Reshaping a minibinder against a YCII-related protein

The surface covered by the binder ran across the target's helices and onto the adjoining strands and loops, mixing aromatic and aliphatic side chains with acidic residues and accessible backbone groups. The target was a YCII-related domain-containing protein from Trebonia kvetii, possibly one domain of the full protein. The binder was a 63-residue minibinder that faced it with two helices.

Target sequence: MKYMLIIYGNDELWNSVEPAEQQRLFAAFDEFNKSHYASGELLGAYGMADPAATKLVRLRDGQPAVTDGPYLETKEYLASWYLIDVDSEQRALEIAAALPSAVYQPAEVWPILHEASSETGADMGIA

Starting binder sequence: DRERREREKREFEEMMERMMKEMAKYWRIAKETGSPEAARKNARLFQLYFSMMQAAVFLFPPE

In silico complex, binder last:
Amino acid sequence: MKYMLIIYGNDELWNSVEPAEQQRLFAAFDEFNKSHYASGELLGAYGMADPAATKLVRLRDGQPAVTDGPYLETKEYLASWYLIDVDSEQRALEIAAALPSAVYQPAEVWPILHEASSETGADMGIA
Amino acid sequence: DRERREREKREFEEMMERMMKEMAKYWRIAKETGSPEAARKNARLFQLYFSMMQAAVFLFPPE
């Protein structure tokens, strides 16, 4: 089953990480990525642009209305996410707990009920 | 071509090293001066570096 592992960003948190710890954190992420790529569990990694670049779009009287995002007004923002494919939820949770960022902030683990795309076709895999 | 991949990987690594130096620079400026602009720049570089590093394993898979 596929899962999204969501990593949140927080500017205060990022600014609290001194350069020596930045290097250790990124080296740990490099090892994490290589290990789960080699096992075939890591299918994709998605880094988000600066949260200041996000937009909110709605219709008002039939017209697009565009305003600045993000929708939730919190210190946390979507920084990145991983697409993983694993045989159990327990394995997804183990991988999330192994994220080097887990000591700073929790990761969100979202089960993906189905996947449909022009590249892979429709997946109606209701578990 | 293997030679092209090795050059592209080296160029990617050099870019990542430059970003790491820039992060350390803006982190120090923010800490020493309290500059909100430097703090924002450090946070942006942190997120960009992380995002690019995640791509590395797909661009240059381990052999």
């Amino acid at each position: 089953m596929k899962y999204m592992l969501i990593i949140y960003g927080n500017d205060e948190l990022w600014n609290s990480v001194e350069p020596a710890e930045q290097q250790r954190l990124f080296a740990a992420f490099d090892e994490f990525n290589k290990s789960h790529y080699a096992s075939g569990e890591l299918l994709g990694a998605y880094g988000m642009a600066d949260p200041a670049a996000t937009k909110l779009v709605r219709l008002r009287d039939g017209q697009p209305a565009v305003t600045d995002g993000p929708y939730l007004e919190t210190k946390e923002y979507l920084a990145s996410w991983y697409l993983i494919d694993v045989d159990s939820e327990q394995r997804a949770l183990e991988i999330a707990a192994a994220l080097p960022s887990a000591v700073y902030q929790p990761a969100e683990v979202w089960p993906i009920l189905h996947e449909a795309s022009s590249e892979t076709g429709a997946d109606m895999g209701i578990a | 071509d293997r030679e092209r991949r090795e050059r592209e990987k080296r160029e990617f690594e050099e870019m990542m090293e430059r970003m790491m130096k820039e992060m350390a620079k803006y982190w120090r400026i923010a800490k020493e001066t309290g500059s909100p602009e430097a703090a924002r720049k450090n946070a942006r570089l942190f997120q960009l570096y992380f995002s690019m590093m995640q791509a590395a394993v797909f661009l240059f898979p381990p052999e």

All structures and binding effects here were computed by a model, not measured. Each round applied several swaps together to the template, meaning the best design so far. Residues belong to the binder unless identified as the target's.

1. Tryptophan in place of Gln47, tyrosine in place of Val57 and leucine in place of Phe58, all on the second helix, were predicted to be deleterious. Gln47 had hydrogen-bonded to the target's Tyr77 and Met48 backbone. Tryptophan gave up those bonds while reaching target Ile7, Gly9 and Trp14. Tyr57 lost valine's contact with target Asn33, and Leu58 left the patch that Phe58 had covered, target Tyr37 and Leu42 to Ala45. The new packing apparently did not repay these losses, and the starting design remained the template.

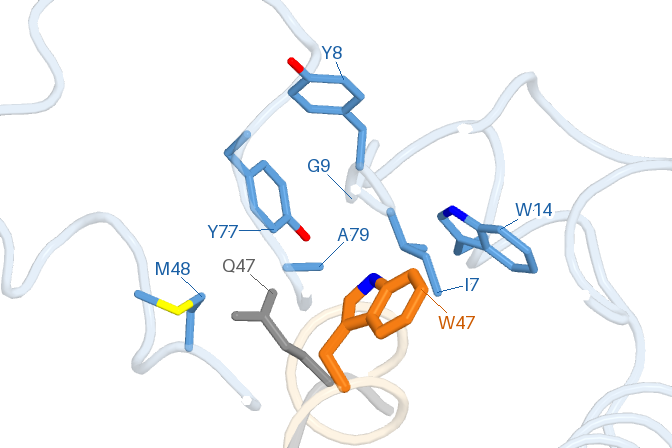
Tryptophan in place of Gln47 near target Trp14, Met48 and Tyr77, with the old side chain gray, the new one orange and target residues blue. These views use one predicted model apiece and draw its polar contacts as dashes; the discussion ignores those that don't recur across predictions.

2. With leucine in place of Ala24, methionine in place of Trp27 and phenylalanine in place of Gln54, the design ranked far worse. On the first helix, Leu24 and Met27 both still touched target Pro19, but methionine lacked the ring NH that could bond to the target's Asn15 backbone. Phe54 likewise kept glutamine's packing against target Ala45 and Tyr82 but not its hydrogen bond to target Ser80. Nonpolar contact alone seemed a poor substitute.

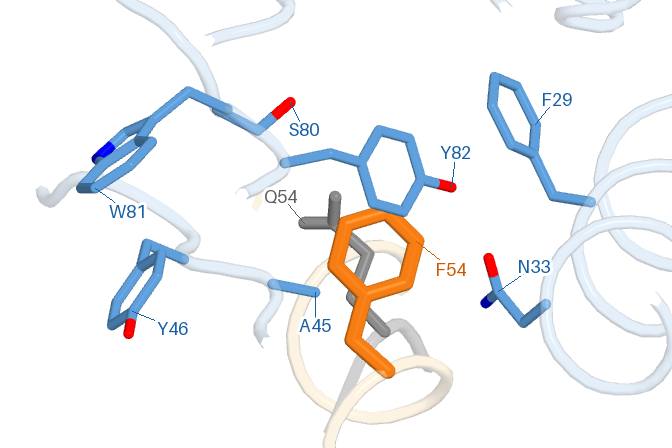
Phenylalanine in place of Gln54, beside target Ala45, Ser80 and Tyr82.

3. Leucine in place of Phe46, aspartate in place of Ser51 and asparagine in place of Pro62 were predicted to weaken binding. The smaller Leu46 still met target Trp14, Gln22 and Phe26 but fell short of target Val17 and Leu25. In the terminal loop, Asn62 lost proline's contact with target Tyr37. Asp51 lay against target Gly47 as serine had, possibly at the cost of partly burying a charge.

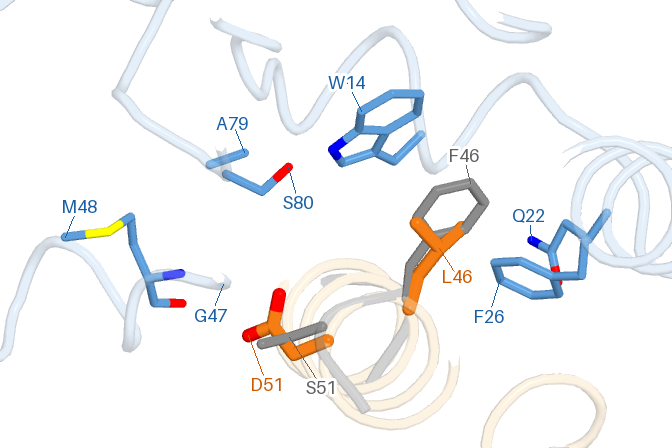
Leucine in place of Phe46 and aspartate in place of Ser51, with target Trp14, Phe26 and Gly47.

4. This round put glycine in place of Ala43, tyrosine in place of Phe46 and threonine in place of Ser51, and it ranked worse. Ala43 had rested on target Asp11, whereas glycine only grazed the surface and may also have loosened the helix. Tyr46 lost target Val17 and Leu25, perhaps because its hydroxyl suited those nonpolar neighbors poorly. Thr51 preserved the contact with target Gly47.

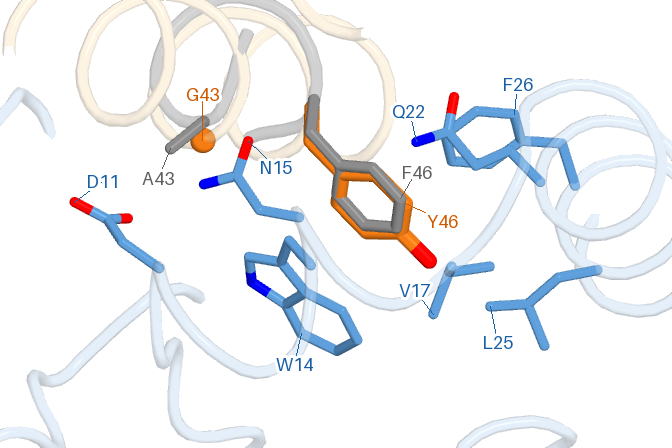
Tyrosine in place of Phe46 and glycine in place of Ala43, with target Asp11, Trp14, Val17 and Leu25.

5. Aspartate in place of Glu13, phenylalanine in place of Met20 and proline in place of Ala43 were predicted to be beneficial. Phe20 kept methionine's contacts with target Gln23 and Phe26 and added target Pro19. Pro43 extended alanine's packing from target Asp11 to target Trp14 and Asn15. Position 13 had no stable contact before or after, so the closer fit of the two rings was the likelier explanation, though neither was tested alone. All three swaps were carried into the new template.

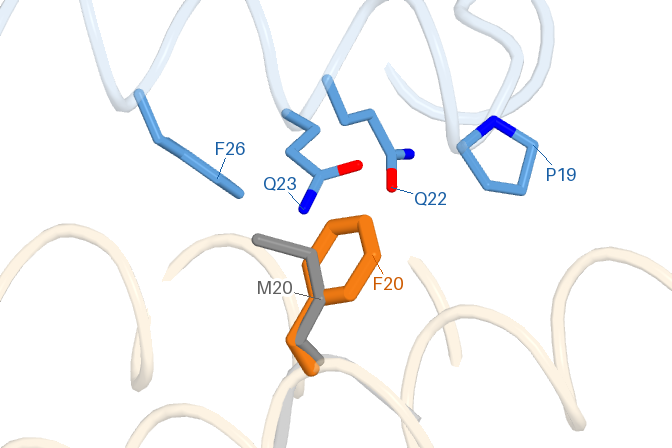
Phenylalanine in place of Met20, with target Pro19, Gln22, Gln23 and Phe26.

6. The combination of tyrosine in place of Arg28, aspartate in place of Arg40 and leucine in place of Met53 was predicted to be neutral. Tyr28 gave a previously unengaged position a contact with target Pro19, and Leu53 covered target Phe26 and Phe29 as methionine had. Arg40 had paired with target Asp50 in the starting design but had no lasting partner in this template, and aspartate found none either. Gln54 gained hydrogen bonds while Arg44 and Pro62 lost some packing, so the effects may have cancelled. The template was unchanged.

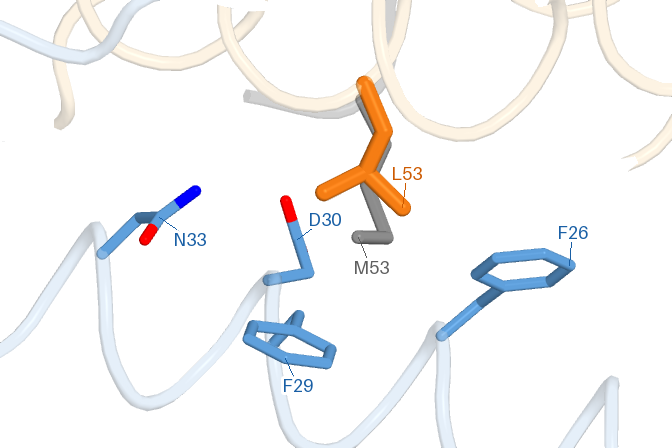
Leucine in place of Met53, near target Phe26, Phe29, Asp30 and Asn33.

7. Valine in place of Trp27, leucine in place of Phe46 and methionine in place of Ser51 made the design much less likely to bind, by the model. No reliable arrangement of the complex emerged, leaving only the old contacts to interpret. Trp27 had lain along target Asn15, Val17, Glu18 and Pro19 and bonded to the backbone there, while Phe46 had met target Trp14, Gln22 and Phe26. Shrinking both aromatics plausibly removed much of the support on that side.

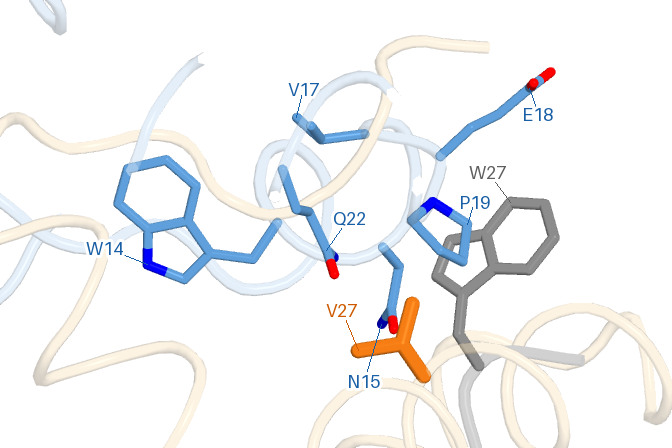
Valine in place of Trp27, overlaid on the template's pose beside target Asn15, Val17, Glu18 and Pro19.

8. Next came phenylalanine in place of Met23, methionine in place of Arg44 and lysine in place of Phe46, a set predicted to be strongly deleterious. The model could not place this binder with confidence. Arg44 had formed salt bridges with target Asp11 and Asp50 and a hydrogen bond to target Tyr77, which methionine could not be expected to replace. Lysine brought a charge to a largely aromatic site, and Phe23 added bulk where methionine had met target Phe26. Any of these could have contributed.

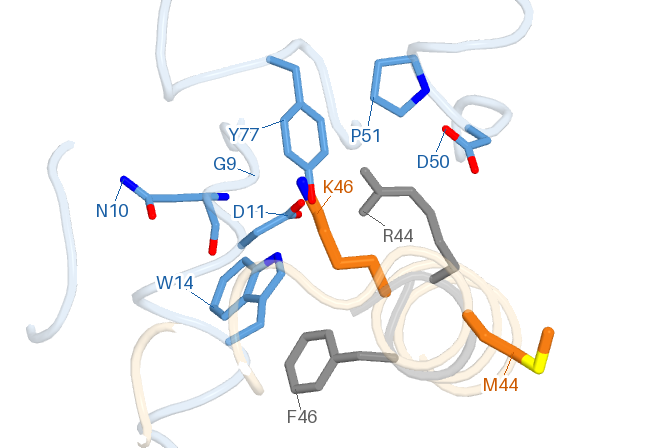
Lysine in place of Phe46 and methionine in place of Arg44, overlaid on the template's pose with target Asp11, Trp14, Asp50 and Tyr77.

9. A variant with histidine in place of Phe20, isoleucine in place of Phe46 and serine in place of Gln54 ranked far worse. Each new side chain reached less of the surface: His20 lost target Pro19, Ile46 lost target Phe26, and Ser54 lost target Tyr82. Trp27 and Arg44 also shed contacts. A new hydrogen bond from Ser51 to the target's Met48 backbone seemingly could not offset the thinner packing.

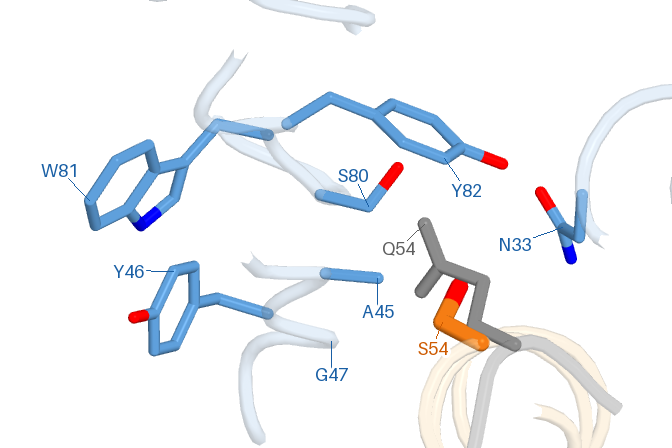
Serine in place of Gln54, with target Ala45, Ser80 and Tyr82.

10. Threonine in place of Ala39, alanine in place of Gln47 and glutamate in place of Pro61 were predicted to weaken binding greatly. Position 39 bonded to target Asn15 through its backbone, and that bond survived. Alanine, however, had no amide to reproduce the bonds from Gln47 to the backbone of target Met48 and Ala49, and Glu61 lost proline's packing on target Tyr37. These losses were the more probable causes.

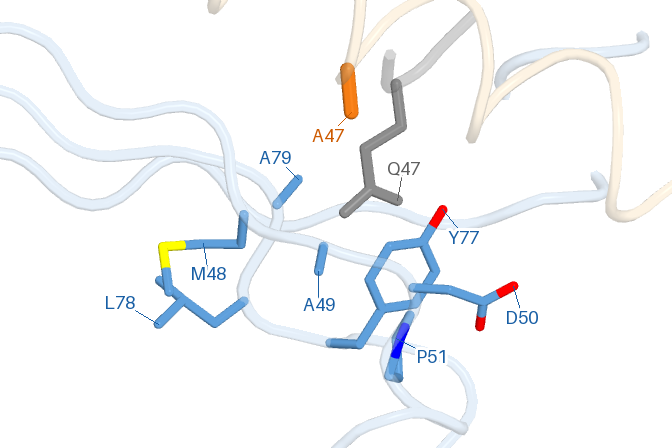
Alanine in place of Gln47, with target Met48, Ala49 and Ala79.

11. For tyrosine in place of Arg40, leucine in place of Phe50 and glutamate in place of Gln54, the prediction was strongly deleterious. Position 40 stayed without a stable partner. Leu50 retained target Phe26 and Phe29 but no longer reached the target's strand residues Ile7 and Ser80. Glu54 gained a hydrogen bond to target Ser80 and lost contact with target Ala45. An underfilled hydrophobic site with a new charge nearby could explain the drop.

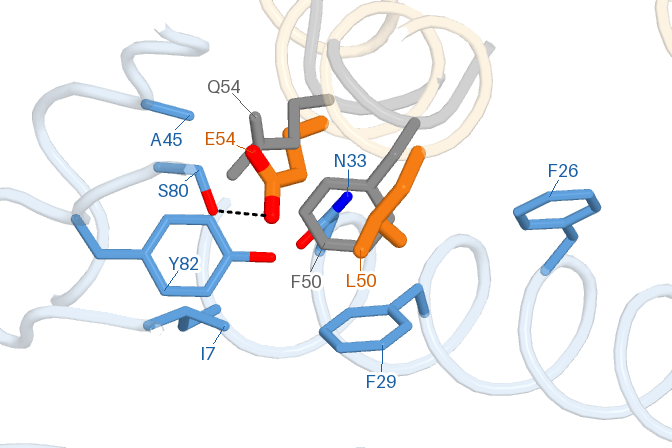
Glutamate in place of Gln54 and leucine in place of Phe50, with target Ile7, Phe29, Ser80 and Tyr82.

12. Given valine in place of Ala24, serine in place of Ala39 and glutamate in place of Pro43, the model judged the design less likely to bind. Val24 still touched target Pro19. Ser39 bonded to the target's Asp11 backbone, and Glu43 to the backbone of target Leu13 through Asn15. Meanwhile, the bonds from positions 39 and 42 to target Asn15 disappeared, as did the one from Gln47 to target Met48. The new hydrogen bonds appeared to come at the expense of existing ones.

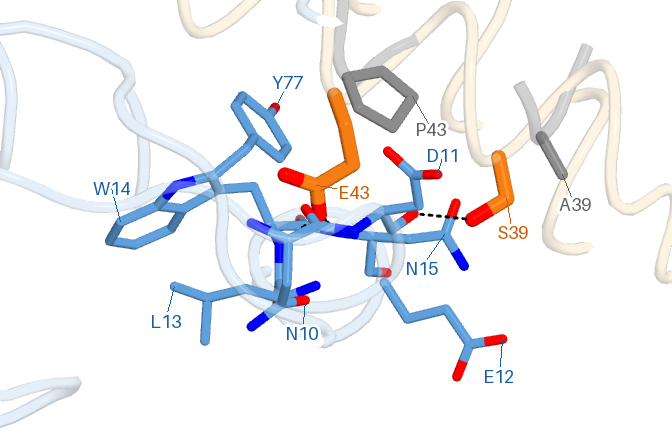
Glutamate in place of Pro43 and serine in place of Ala39, with target Asp11, Leu13, Trp14 and Asn15.

13. Glycine in place of Ala24, leucine in place of Phe46 and asparagine in place of Gln54 ranked far worse. The binder's position was too uncertain to read new contacts from. Every swap shortened a side chain that had touched the target: Ala24 at target Pro19, Phe46 around target Trp14 and Phe26, and Gln54 at target Ala45 and Tyr82. Even chemically conservative swaps may have added up to a poor fit.

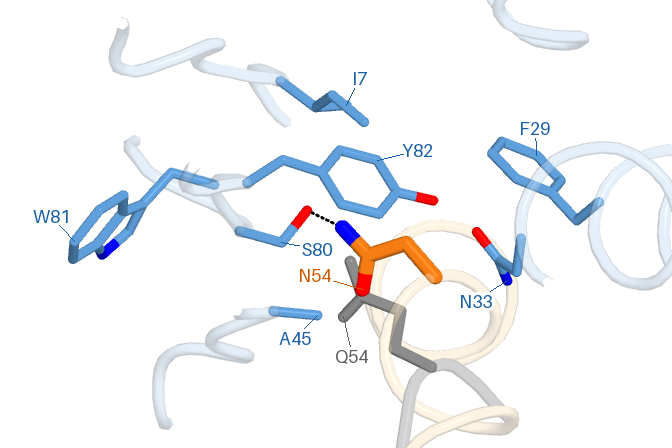
Asparagine in place of Gln54, near target Ala45, Ser80 and Tyr82.

14. Tryptophan in place of Phe20, glutamine in place of Tyr49 and lysine in place of Pro61 were predicted to weaken binding sharply. Gln49 still touched target Phe26, and Lys61 still touched target Tyr37. Despite its larger ring, Trp20 held only target Gln23, losing target Pro19 and Phe26, and nearby Met23 also came away from target Phe26. Tryptophan may have been too bulky to sit as phenylalanine had.

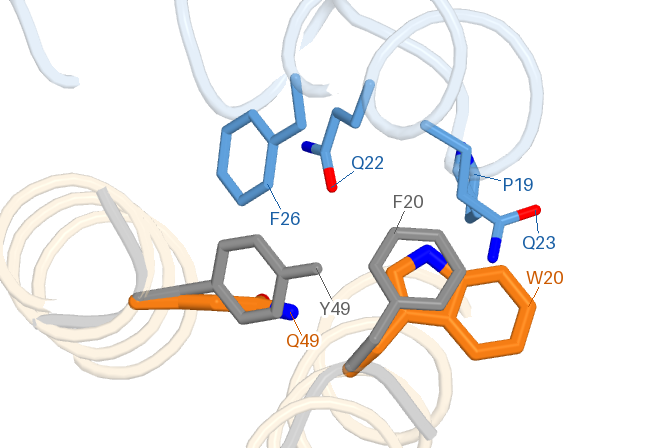
Tryptophan in place of Phe20 and glutamine in place of Tyr49, with target Pro19, Gln23 and Phe26.

15. With tyrosine in place of Trp27, serine in place of Met53 and proline in place of Val57, binding was far less likely, by the model. The predicted complex was not dependable, so any explanation was tentative. Tyrosine may have missed tryptophan's backbone bonds, and serine offered little to cover target Phe26 and Phe29. Proline could have distorted the second helix where valine had met target Asn33, Lys34 and Tyr37.

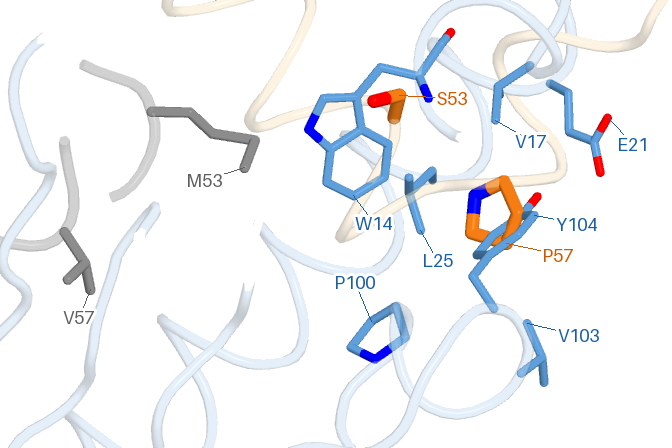
Proline in place of Val57 and serine in place of Met53, overlaid on the template's pose, with target Trp14, Val17, Leu25 and Tyr104 among the residues drawn.

16. Isoleucine in place of Met23, tyrosine in place of Arg28 and leucine in place of Met53 were predicted to strengthen binding. Tyr28 again reached target Pro19, and Leu53 kept target Phe26 while exchanging target Phe29 for target Asp30. Ile23 only brushed target Gln22 and Phe26, where methionine had packed on the latter. Round 6 had shared Tyr28 and Leu53, so the difference lay in adding Ile23, keeping Arg40, or both; the contacts did not explain it. This design became the template.

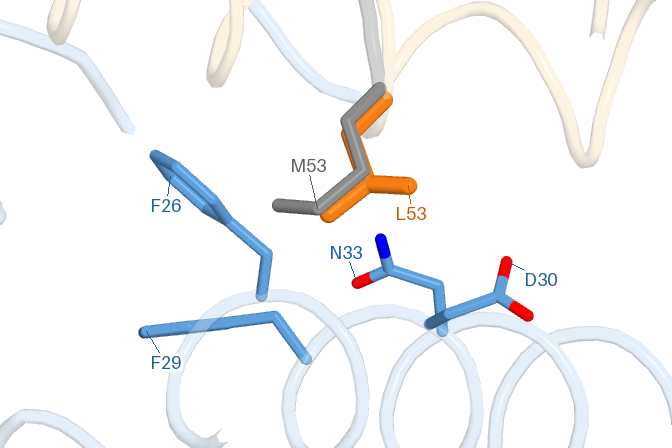
Leucine in place of Met53, beside target Phe26, Phe29 and Asp30.

17. Methionine in place of Ile23, histidine in place of Trp27 and leucine in place of Phe50 gave a design that ranked far worse. Neither Met23 nor His27 held a consistent contact, so tryptophan's packing and backbone bonds were gone, and Leu50 retained only target Phe29. Ala39 and Asn42 also lost their bonds to target Asn15, and Gln47 its bond to target Met48. This suggested that the large aromatics had helped hold the polar groups in register.

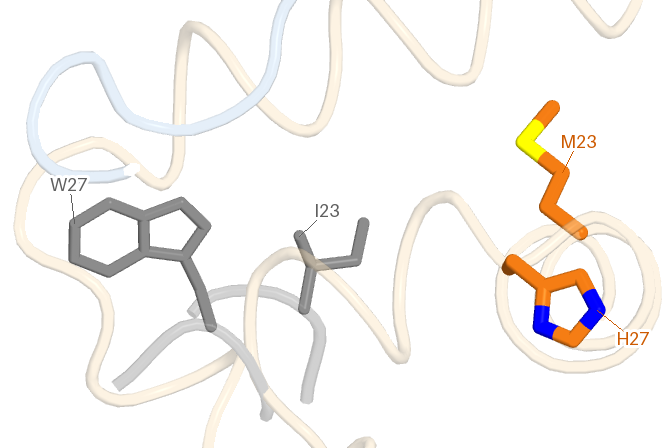
Histidine in place of Trp27 and methionine in place of Ile23, with the template overlaid on the variant's pose and no target residue near enough to draw.

18. Histidine in place of Ile23, leucine in place of Phe46 and tryptophan in place of Tyr49 were predicted to be highly deleterious. The model found no trustworthy placement for the binder. All three positions had bordered target Phe26, with Phe46 and Tyr49 resting directly against it, so changing their size and polarity together may have spoiled the fit around that ring.

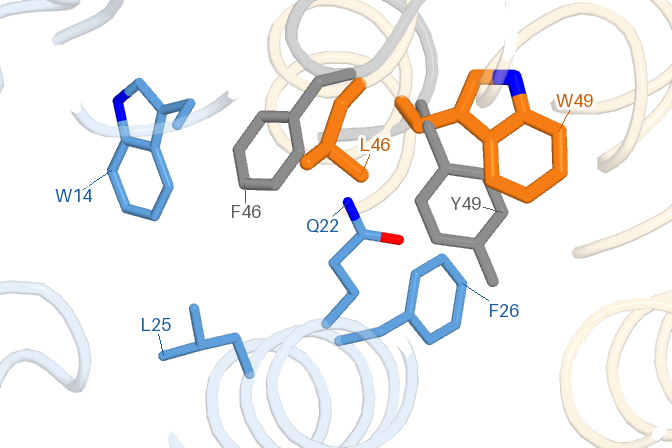
Leucine in place of Phe46 and tryptophan in place of Tyr49, with target Trp14, Gln22, Leu25 and Phe26.

The best design overall came from round 16. It carried Asp13, Phe20 and Pro43 from round 5, together with Ile23, Tyr28 and Leu53. It ranked better than the starting design, and its interface was predicted with confidence.

Final binder sequence: DRERREREKREFDEMMERMFKEIAKYWYIAKETGSPEAARKNPRLFQLYFSMLQAAVFLFPPE

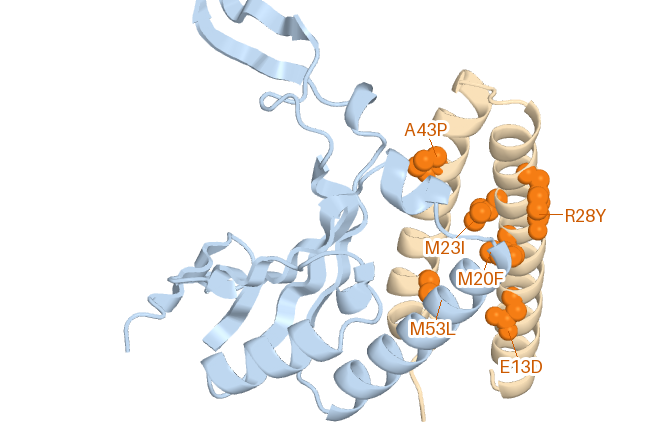
The whole final complex, with the target pale blue, the binder pale orange and side chains that differ from the start as orange spheres.

The predictions favored a binder built around well-fitted aromatics: Phe20, Phe46, Tyr49 and Phe50 surrounding target Phe26, Trp27 along target Asn15 to Pro19, and Phe58 beside target Tyr37. Compact nonpolar residues completed the cover, with Pro43 near target Asp11, Leu53 on target Phe26, and Val57, Pro61 and Pro62 on target Tyr37. Among polar side chains, the model preferred Arg44 between target Asp11 and Asp50, Gln47 bonded to the target's backbone, and the long, neutral Gln54 against target Ala45 and Tyr82.

The predictions argued against shrinking the aromatics, adding charge at positions 46 or 54, and trading established hydrogen bonds for bulk. Every design that replaced Trp27, Phe50 or Gln54 ranked far worse, and every one that replaced Phe46 or Gln47 ranked worse or far worse. Because swaps always came in groups, these preferences were inferred from recurring patterns rather than established one residue at a time.